# Reading a minibinder interface on transketolase, edit by edit

The target is a transketolase from Eubacteriales; the sequence shown may be one domain of it.

Target sequence: MKMLYMDTREDMPYRPTKPTTVEELKLCAARIRLQLLELCTKEVIHIGGDLSIADVMTVLWLYQMKYDPSNPKWEKRDRFVLSKGHASAVTSFAQAMRGCFPAEAVIRDYAKDGKSFSMHSCALNNRFVEASTGSLGHGFPIACGMAAGLRLKKNDTSRVYVLMGDGEQAEGSVWEAAMNAAHYKLGNLAAIIDCNGFEADGRIDELTAINDLGDKYRAFGWNVCEFDGNDIGEIKYRFDRLPPPRSEKPTALICRTVKGKGVPFMENEPKWHAGKITPEQFKECEDLLLREWRKP

Starting minibinder, 78 residues: MKNEELKREVAEEVVKAAEEAGIDVEEILVIFGRDDDGHRFVEVYLKIRPKRGSRTVSLSTQLAILYGMIQEVLRDLI

Predicted starting complex, target first:
């Protein structure tokens, strides 16, 4: 099998060539999708939610974040908080492509008891986890606290990124934290919101009233960008134009995405919220993504 | 660095973070330990109250924010 992703050596650190163009980033996103699908032949994963945010996570980890895979405690690094519970696999593969660990380790160890690639991992025993979010249930308030902590340490160059789902926007703690972050002028905080319109139980707008998220964040004193979260060019454009970390307003990046993006039979299909695919389905997806890889 | 000196530094940073989060710390206890895999951890026990005046967030949200602040400020000490 001629694959878009290549096995990396287990000890391979940060890549010497960083993707800087939309074309390079599209190739990286296609590779991450193939890695997700390979894992999906072996394990039940939240494939729909992983695929919806794959483009944003690719640009975030490979292009946008200041990060040194060989020194995960580097004081000037950007921080990332995963609050969206259904994005652990895509996050792991983005980190692997950045050079934090080999992608083969993710495929081998994902969701295995006592291994490093589960959502219940503790920051104390996984050097690539910034904070343990499961025990508090509030990834977004924790990210707000980290942004404030950077200010206390007089770090005015690092950003905190937090990935949330659109369903989280129904939680009162999100709005309490949003008000707090604006009050403390945390311009080093960027909230990435994956708006794919679905939760495990169906469409979001049929389950709860979220209203216009852009208007809500603006009313809470945030900068707001709403854009196509499956368009690499748009994503790069928005990241390139984030206000400086020392600015006085946090930023909400409201990403319109397609659940299951990149796999036609999964796109906007509730039954593909989580699942496992056959080798035949993998081959079909691989052929599709290879055609996109070769487009001029 | 001796454990008592490190405990004092942890306590000072936690109190500073709590005050920035709008929480008055009445008492603090810092305990170092290791988990079953040998990884170091720190436990911080606080007797607290919110500062007097207008409260804009619930205590649960304030504690999550404080946890994030503490994780960030203690990273260089441990």
């Amino acid at each position: 099998m001629k694959m878009l992703y290549m096995d990396t050596r287990e000890d391979m650190p940060y890549r010497p060539t960083k993707p800087t163009t939309v074309e390079e980033l599209k190739l990286c996103a296609a590779r991450i999708r193939l890695q997700l699908l390979e894992l999906c032949t072996k394990e039940v994963i939240h494939i729909g939610g992983d695929l919806s945010i794959a483009d944003v996570m690719t640009v975030l980890w490979l292009y946008q974040m200041k990060y040194d895979p060989s020194n995960p405690k580097w004081e000037k690094r950007d921080r990332f908080v995963l609050s969206k519970g259904h994005a652990s696999a895509v996050t792991s593969f983005a980190q692997a492509m950045r050079g934090c660990f080999p992608a083969e380790a993710v495929i081998r160890d994902y969701a295995k008891d006592g291994k490093s690639f589960s959502m219940h991992s503790c920051a104390l025993n996984n050097r690539f986890v910034e904070a343990s979010t499961g025990s508090l249930g509030h990834g977004f308030p924790i990210a707000c606290g980290m942004a404030a902590g950077l200010r206390l340490k007089k770090n005015d160059t690092s950003r905190v990124y937090v990935l949330m789902g659109d369903g989280e926007q129904a939680e009162g703690s999100v709005w309490e934290a949003a008000m707090n972050a604006a009050h403390y002028k945390l311009g080093n905080l960027a909230a990435i919101i994956d708006c794919n319109g679905f939760e495990a139980d169906g469409r979001i707008d049929e389950l709860t009233a979220i209203n216009d998220l852009g208007d809500k964040y603006r009313a809470f004193g945030w900068n707001v960008c709403e854009f196509d979260g499956n368009d690499i060019g748009e994503i790069k454009y928005r990241f390139d134009r984030l206000p400086p970390p020392r600015s006085e307003k946090p930023t909400a990046l409201i990403c319109r995405t397609v659940k299951g993006k990149g796999v036609p039979f999964m796109e906007n299909e509730p039954k593909w919220h989580a699942g496992k695919i056959t080798p035949e389905q993998f081959k079909e997806c691989e052929d599709l993504l290879l055609r996109e890889w070769r487009k001029p | 660095m001796k454990n008592e000196e490190l405990k004092r530094e942890v306590a000072e940073e936690v109190v500073k973070a709590a005050e920035e989060a709008g929480i008055d710390v009445e008492e603090i206890l810092v305990i170092f330990g290791r988990d079953d895999d040998g990884h170091r951890f720190v436990e911080v026990y606080l007797k607290i109250r919110p500062k007097r005046g207008s409260r804009t967030v619930s205590l649960s949200t304030q504690l999550a924010i404080l946890y994030g602040m503490i994780q960030e400020v203690l990273r260089d000490l441990i």

The structures described here are computer predictions, and the verdicts on binding are computed from those same models; nothing was measured in a laboratory.

## V57N and S60Q

The starting design served as the first reference. The first variant carried V57N, in the loop before the binder's second helix, and S60Q, at the start of that helix. Together they were expected to make almost no difference to binding, so the reference stayed as it was. V57 had packed on the target's E176, while N57 only grazed E176 and N180. S60 had lightly touched the target's H138, and Q60 made no lasting contact. Both positions were probably too marginal here for the small losses to matter.

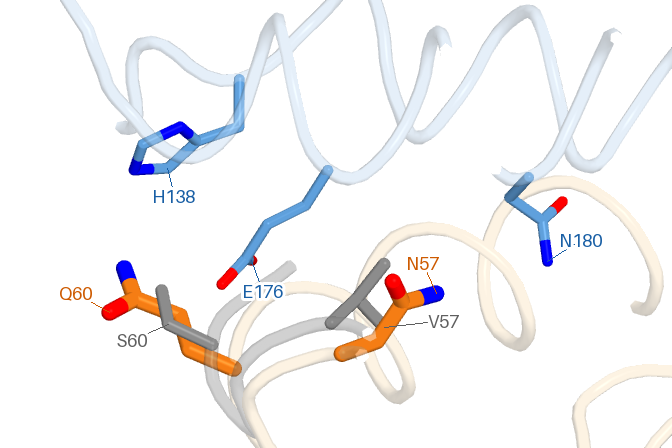
Close-up of V57N and S60Q, with the old side chains in gray, the new ones in orange and the target's H138, E176 and N180 in blue. Dashes in these pictures mark polar contacts in a single prediction; the text goes by what most predictions agree on, which may be fewer bonds.

## S60T and G68V

This variant paired S60T with G68V, a position further along the second helix. The modelled interface deteriorated severely: the prediction no longer placed the binder reliably, so there were no new contacts to read. The reference was kept. In it, G68 sat lightly against the target's I142, G145 and M146. Glycine has no side chain, so valine's added bulk may not have fitted there, although S60T changed at the same time and its share is unknown.

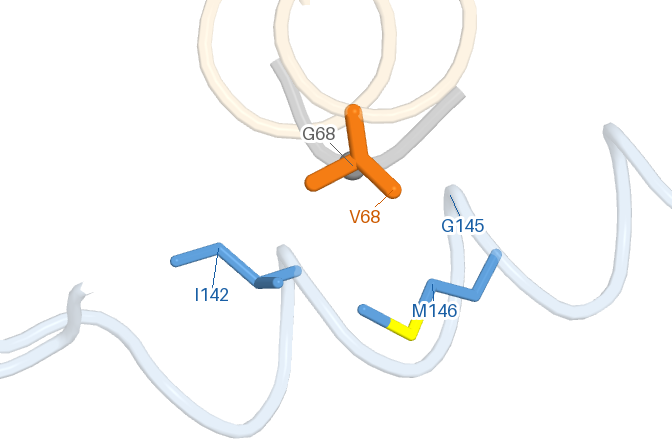
Close-up of G68V beside the target's I142, G145 and M146.

## I65W

A single edit, I65W, was made in the middle of the second helix. It was expected to help, by a plain margin, and W65 was carried into the new reference. I65 had packed on the target's P141 and N180. W65 instead reached C144, G145, A148, A177, N180, A181, Y184 and L186, a much wider stretch of surface. The likely reason is size: a large aromatic ring can cover more of this mostly nonpolar ground than isoleucine can. Since nothing else was changed, the gain belongs to this edit.

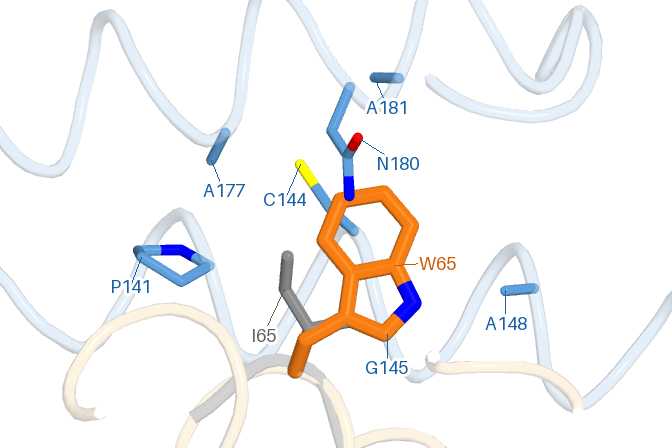
Close-up of I65W with the target's P141, C144, G145, A148, A177, N180 and A181.

## V57K and S58Y

Two neighbouring loop residues were changed together, V57K and S58Y. The variant was expected to hurt binding, and the reference stood. Before the edits, V57 packed on the target's E176, and S58 hydrogen-bonded to the same residue through both its backbone and its side chain. Afterwards neither K57 nor Y58 held any steady contact with the target. Tyrosine is far larger than serine and may not have fitted so close to E176, but the pair cannot be separated. Lysine's positive charge, which might have suited E176, brought no lasting contact.

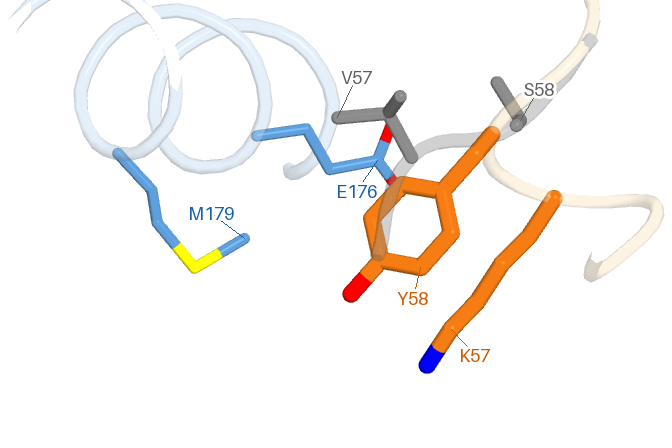
Close-up of V57K and S58Y, the old binder laid onto the new pose, with the target's E176 and M179.

## M69Y and V73A

Both edits, M69Y and V73A, fell on the second helix. The modelled interface deteriorated sharply, and the reference was retained. M69 had packed on the target's G145, A148 and G149, while its backbone hydrogen-bonded to the backbone of G145. Y69 still packed on those three residues and added L152, but the backbone bond was gone. V73 had made only light contacts, and A73 made fewer. The bulkier tyrosine may have shifted the helix away from G145, though V73A could have contributed.

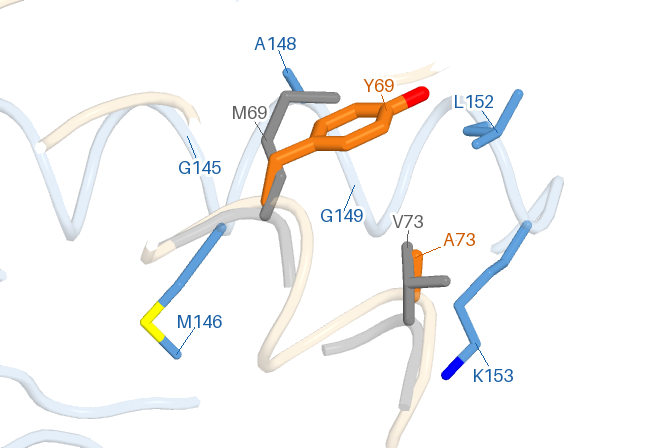
Close-up of M69Y and V73A with the target's G145, M146, A148, G149, L152 and K153.

## E20Q and T61Y

This variant joined E20Q, on the binder's first helix, to T61Y, near the start of the second. It was expected to hurt, and the reference did not change. Residue 20 lightly touched the target's L152 and Y184 both before and after. T61 had packed on P141, E176 and A177 and hydrogen-bonded to E176; Y61 kept that packing, added N180, and moved its hydrogen bond to N180. Meanwhile W65 lost its packing on A177 and A181. Tyrosine's bulk may have crowded the tryptophan nearby, but the two edits were not tested apart.

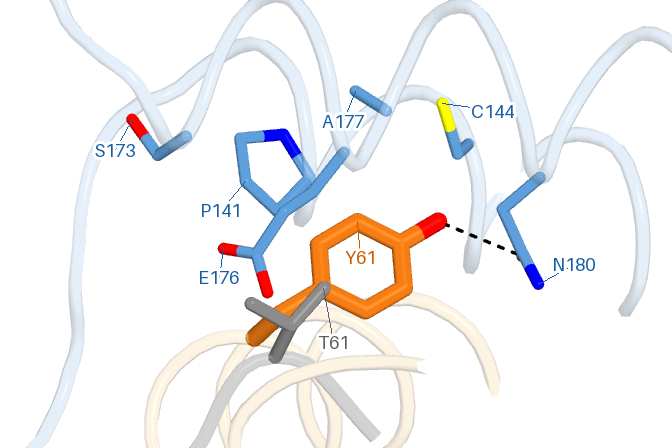
Close-up of T61Y with the target's P141, C144, S173, E176, A177 and N180.

## R40Q and M69Q

Here R40Q, on the binder's second strand, accompanied M69Q on the second helix. The predicted interface was plainly worse, so M69 and R40 both stayed. Residue 40 had no steady contact with the target in either version, which makes M69Q the likelier cause without proving it. Q69 kept the backbone bond to the target's G145 and the packing on G145 and A148, but lost G149. Glutamine is polar, and probably a poorer match than methionine for this nonpolar patch.

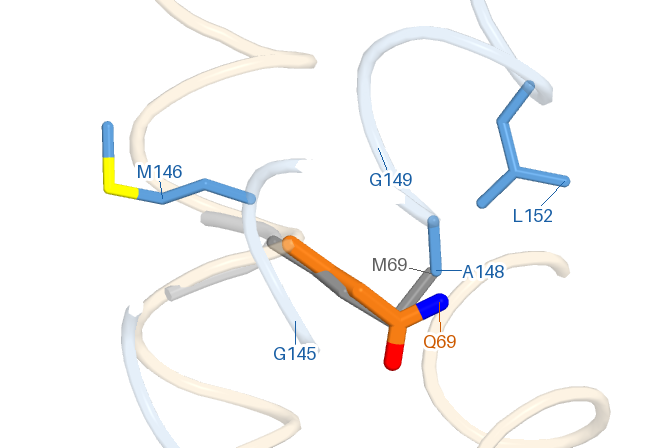
Close-up of M69Q with the target's G145, M146, A148, G149 and L152.

## T61Q and A64L

Two edits on the second helix, T61Q and A64L, were tried together. The modelled interface improved plainly, and both residues entered the new reference. Q61 kept T61's packing on the target's P141, E176 and A177, but its side chain now hydrogen-bonded to the backbone of S173 rather than to E176. L64 held A64's contacts with H138 and P141 and added I142. Leucine's larger nonpolar side chain plausibly filled more of that surface. How the credit divides between the two edits is not known.

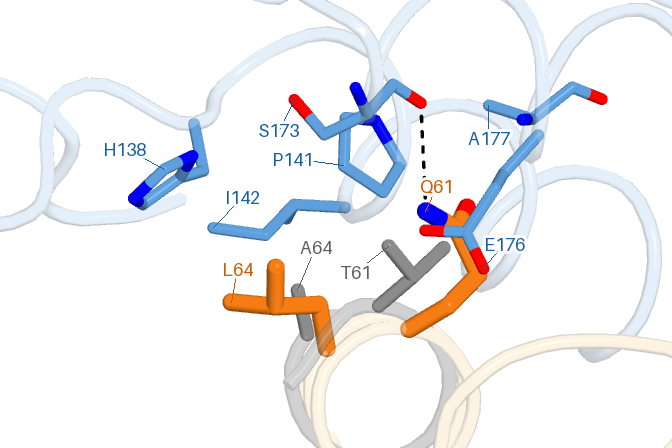
Close-up of T61Q and A64L with the target's H138, P141, I142, S173, E176 and A177.

## E72M

One edit, E72M, replaced an acid on the second helix with a nonpolar residue of similar length. It was expected to hurt, and E72 remained in the reference. M72 packed on the same target residues as before: R79, M146, G149 and L150. What disappeared was the salt bridge between E72 and R79. An uncharged side chain also relieved E72's closeness to the target's negative E130, yet the variant still fared worse. The lost attraction to R79 is the simplest explanation, and as a single edit this is a clean comparison.

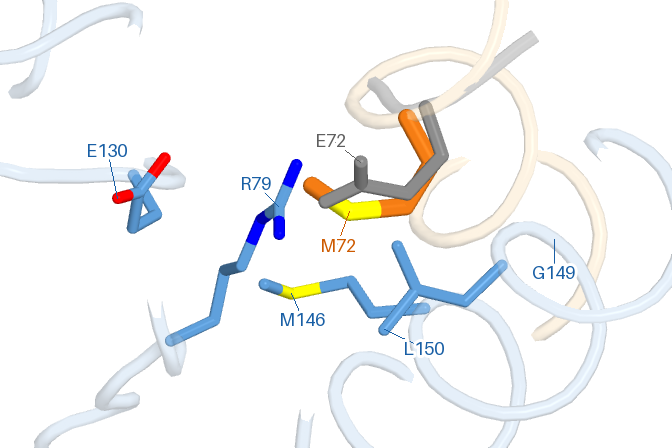
Close-up of E72M with the target's R79, E130, M146, G149 and L150.

## A21L and T56R

This variant combined A21L, on the first helix, with T56R, in the loop before the second. Its predicted binding was practically unchanged, and the reference was kept. A21 had no steady contact with the target, and L21 only brushed Y184. T56 had lightly touched M179, whereas R56 packed on H183 and hydrogen-bonded to it. These additions look real in the model but sit at the margin, which may be why they counted for little.

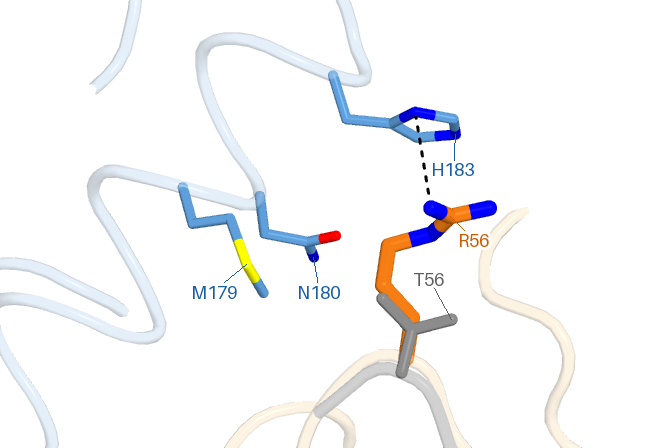
Close-up of T56R with the target's M179, N180 and H183.

## S58N and G68T

The edits were S58N, in the loop, and G68T, on the second helix. The modelled interface collapsed, with no dependable placement of the binder, and the reference held. S58 had been hydrogen-bonded to the target's E176 through backbone and side chain, and G68 had rested lightly against I142, G145 and M146. As with valine earlier, threonine gave position 68 a branched side chain where glycine had none, so crowding is a reasonable suspicion. S58N may also have done harm.

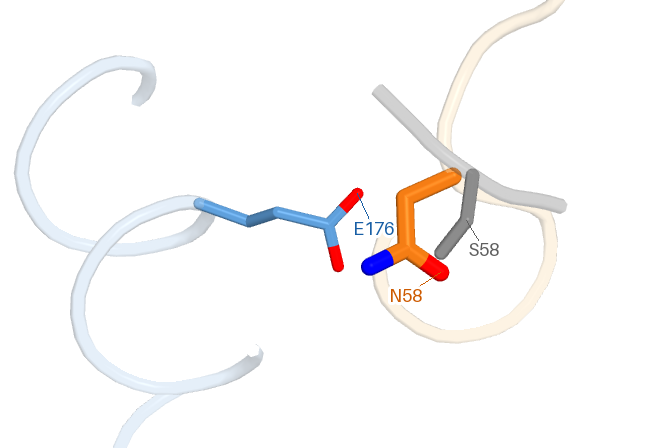
Close-up of S58N, the variant laid onto the earlier design's pose, with the target's E176.

## A21L

A21L was then tested alone. The modelled interface neither improved nor deteriorated noticeably, so A21 stayed in the reference. L21 again made only a light contact with the target's Y184. Around it, K16 gained packing on L152 while E20 and V73 lost theirs. A nonpolar side chain at the rim probably buries too little to matter.

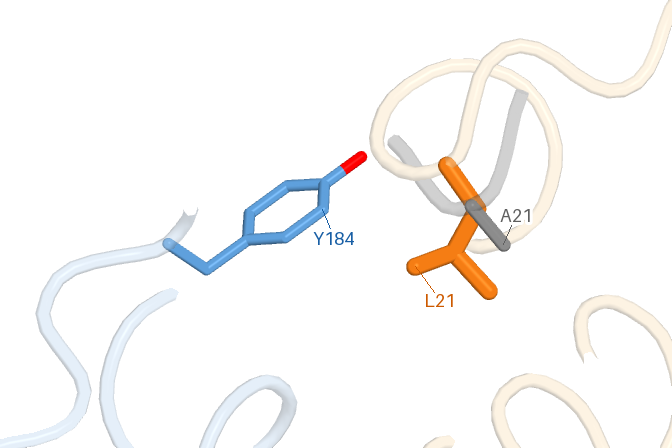
Close-up of A21L beside the target's Y184.

## V57M and W65F

V57M, in the loop, came together with W65F, on the second helix. The variant was expected to hurt, and the reference kept V57 and W65. M57 retained V57's packing on the target's N180 and added Y184. F65 kept C144, G145, A148 and Y184 but gave up P141, N180, A181 and L186. Phenylalanine is aromatic but smaller than tryptophan, so it probably left part of the surface uncovered, though V57M's effect was not isolated.

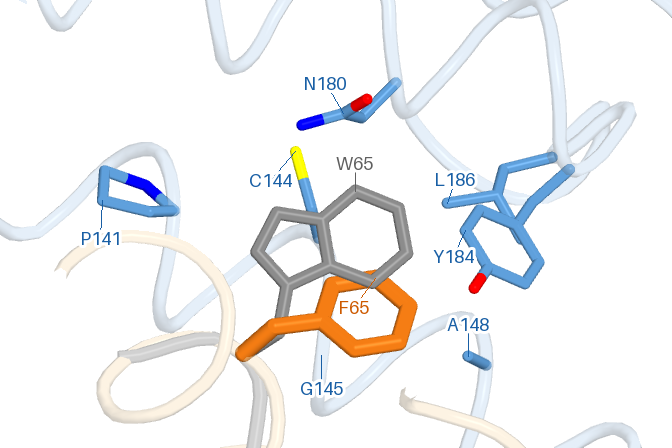
Close-up of W65F with the target's P141, C144, G145, A148, N180, Y184 and L186.

## Q61Y and W65I

Here Q61Y accompanied W65I, both on the second helix. The predicted interface fell far below the reference, which was left alone. Y61 added packing on the target's N180 and hydrogen-bonded to it, but Q61's bond to the backbone of S173 was lost. I65 kept only P141, C144 and G145, giving up A148, N180, A181, Y184 and L186. The smaller side chain at 65 likely explains much of the damage, with Q61Y a possible partner in it.

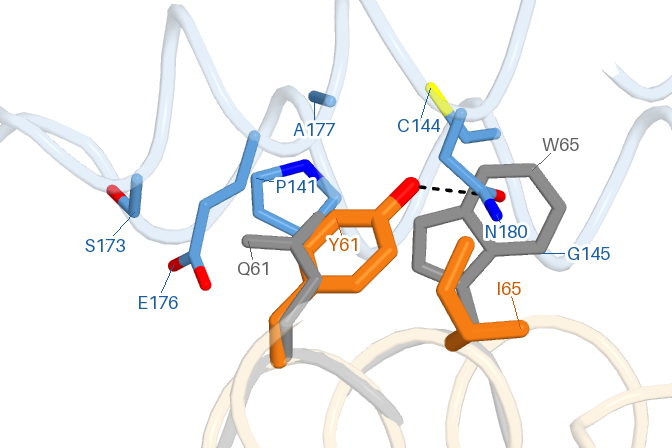
Close-up of W65I and Q61Y with the target's P141, C144, G145, S173, E176, A177 and N180.

## T56R and R75E

T56R returned, now with R75E near the end of the second helix. The variant was expected to help, by a plain margin, and both edits were carried forward. R56 packed on the target's H183. R75 had been close to the positive R77 and R79; E75 formed salt bridges with R77, R79 and K153 instead. Replacing repulsion with attraction is a natural explanation. Because T56R had made little difference alongside A21L, R75E probably contributed more, but it was never tested alone.

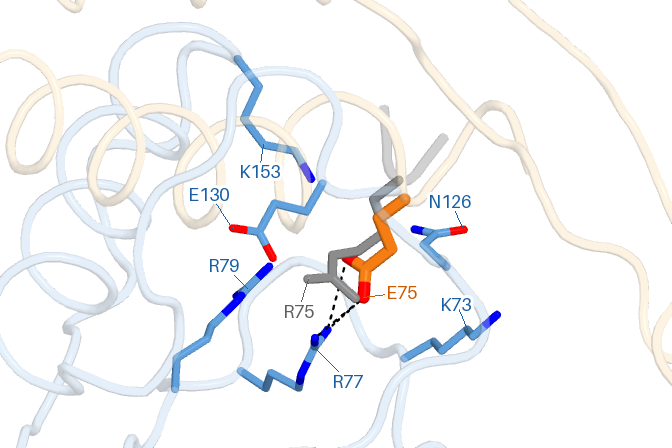
Close-up of R75E with the target's K73, R77, R79, N126, E130 and K153.

## E20V and H39D

This variant paired E20V, on the first helix, with H39D, on the second strand. Predicted binding stayed level, and the reference was unchanged. V20 kept its packing on the target's L152 and its backbone hydrogen bond to Y184, losing only the packing on Y184. Residue 39 had no steady contact in either form. With the main contacts at 20 preserved, a small effect is unsurprising.

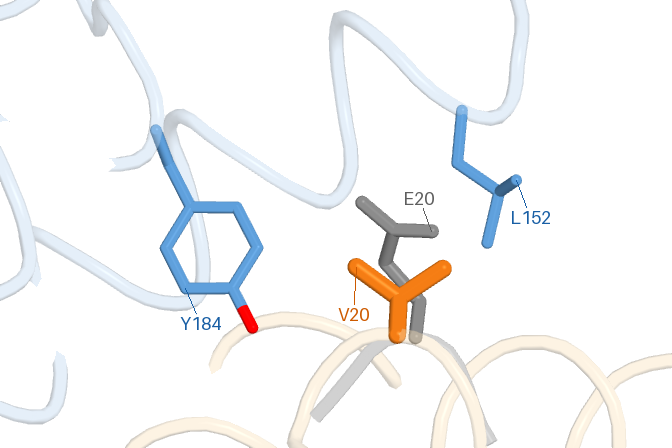
Close-up of E20V with the target's L152 and Y184.

## The best design

The overall best was the reference set by T56R and R75E, which also carried I65W, T61Q and A64L. It was predicted to bind far better than the starting design.

Best design: MKNEELKREVAEEVVKAAEEAGIDVEEILVIFGRDDDGHRFVEVYLKIRPKRGSRRVSLSQQLLWLYGMIQEVLEDLI

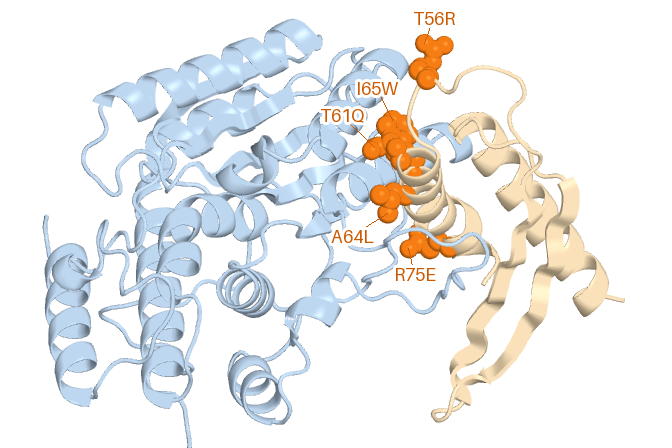
The whole complex, target in pale blue and binder in pale orange, with the side chains that differ from the start shown as orange spheres.

## What this target wants from a binder

The predictions favor a second helix that lies against the target with a large aromatic residue at its centre. Position 65 is the clearest case: tryptophan beat isoleucine alone, and both phenylalanine and isoleucine fared worse when they replaced it in company. Beside it, leucine at 64 suits the surface of H138, P141 and I142, and glutamine at 61 can reach the backbone of S173, although those two were only tested together. Tyrosine at 61 appeared in two losing variants, never alone.

At 69, methionine is favored over tyrosine and glutamine, with the backbone bond to G145 worth protecting. Position 68 is best left as glycine, since both variants that enlarged it failed badly, each with a second edit present. Serine at 58 is the safer choice beside E176, with the same caution.

Towards the end of the helix, the target's R77, R79 and K153 call for acids. Glutamate at 72 is supported by a single-edit test, and glutamate at 75 by a paired one. Positive or uncharged side chains are poorer bets there. Positions 20, 21 and 56 look forgiving, so they offer less to gain than the centre of the helix.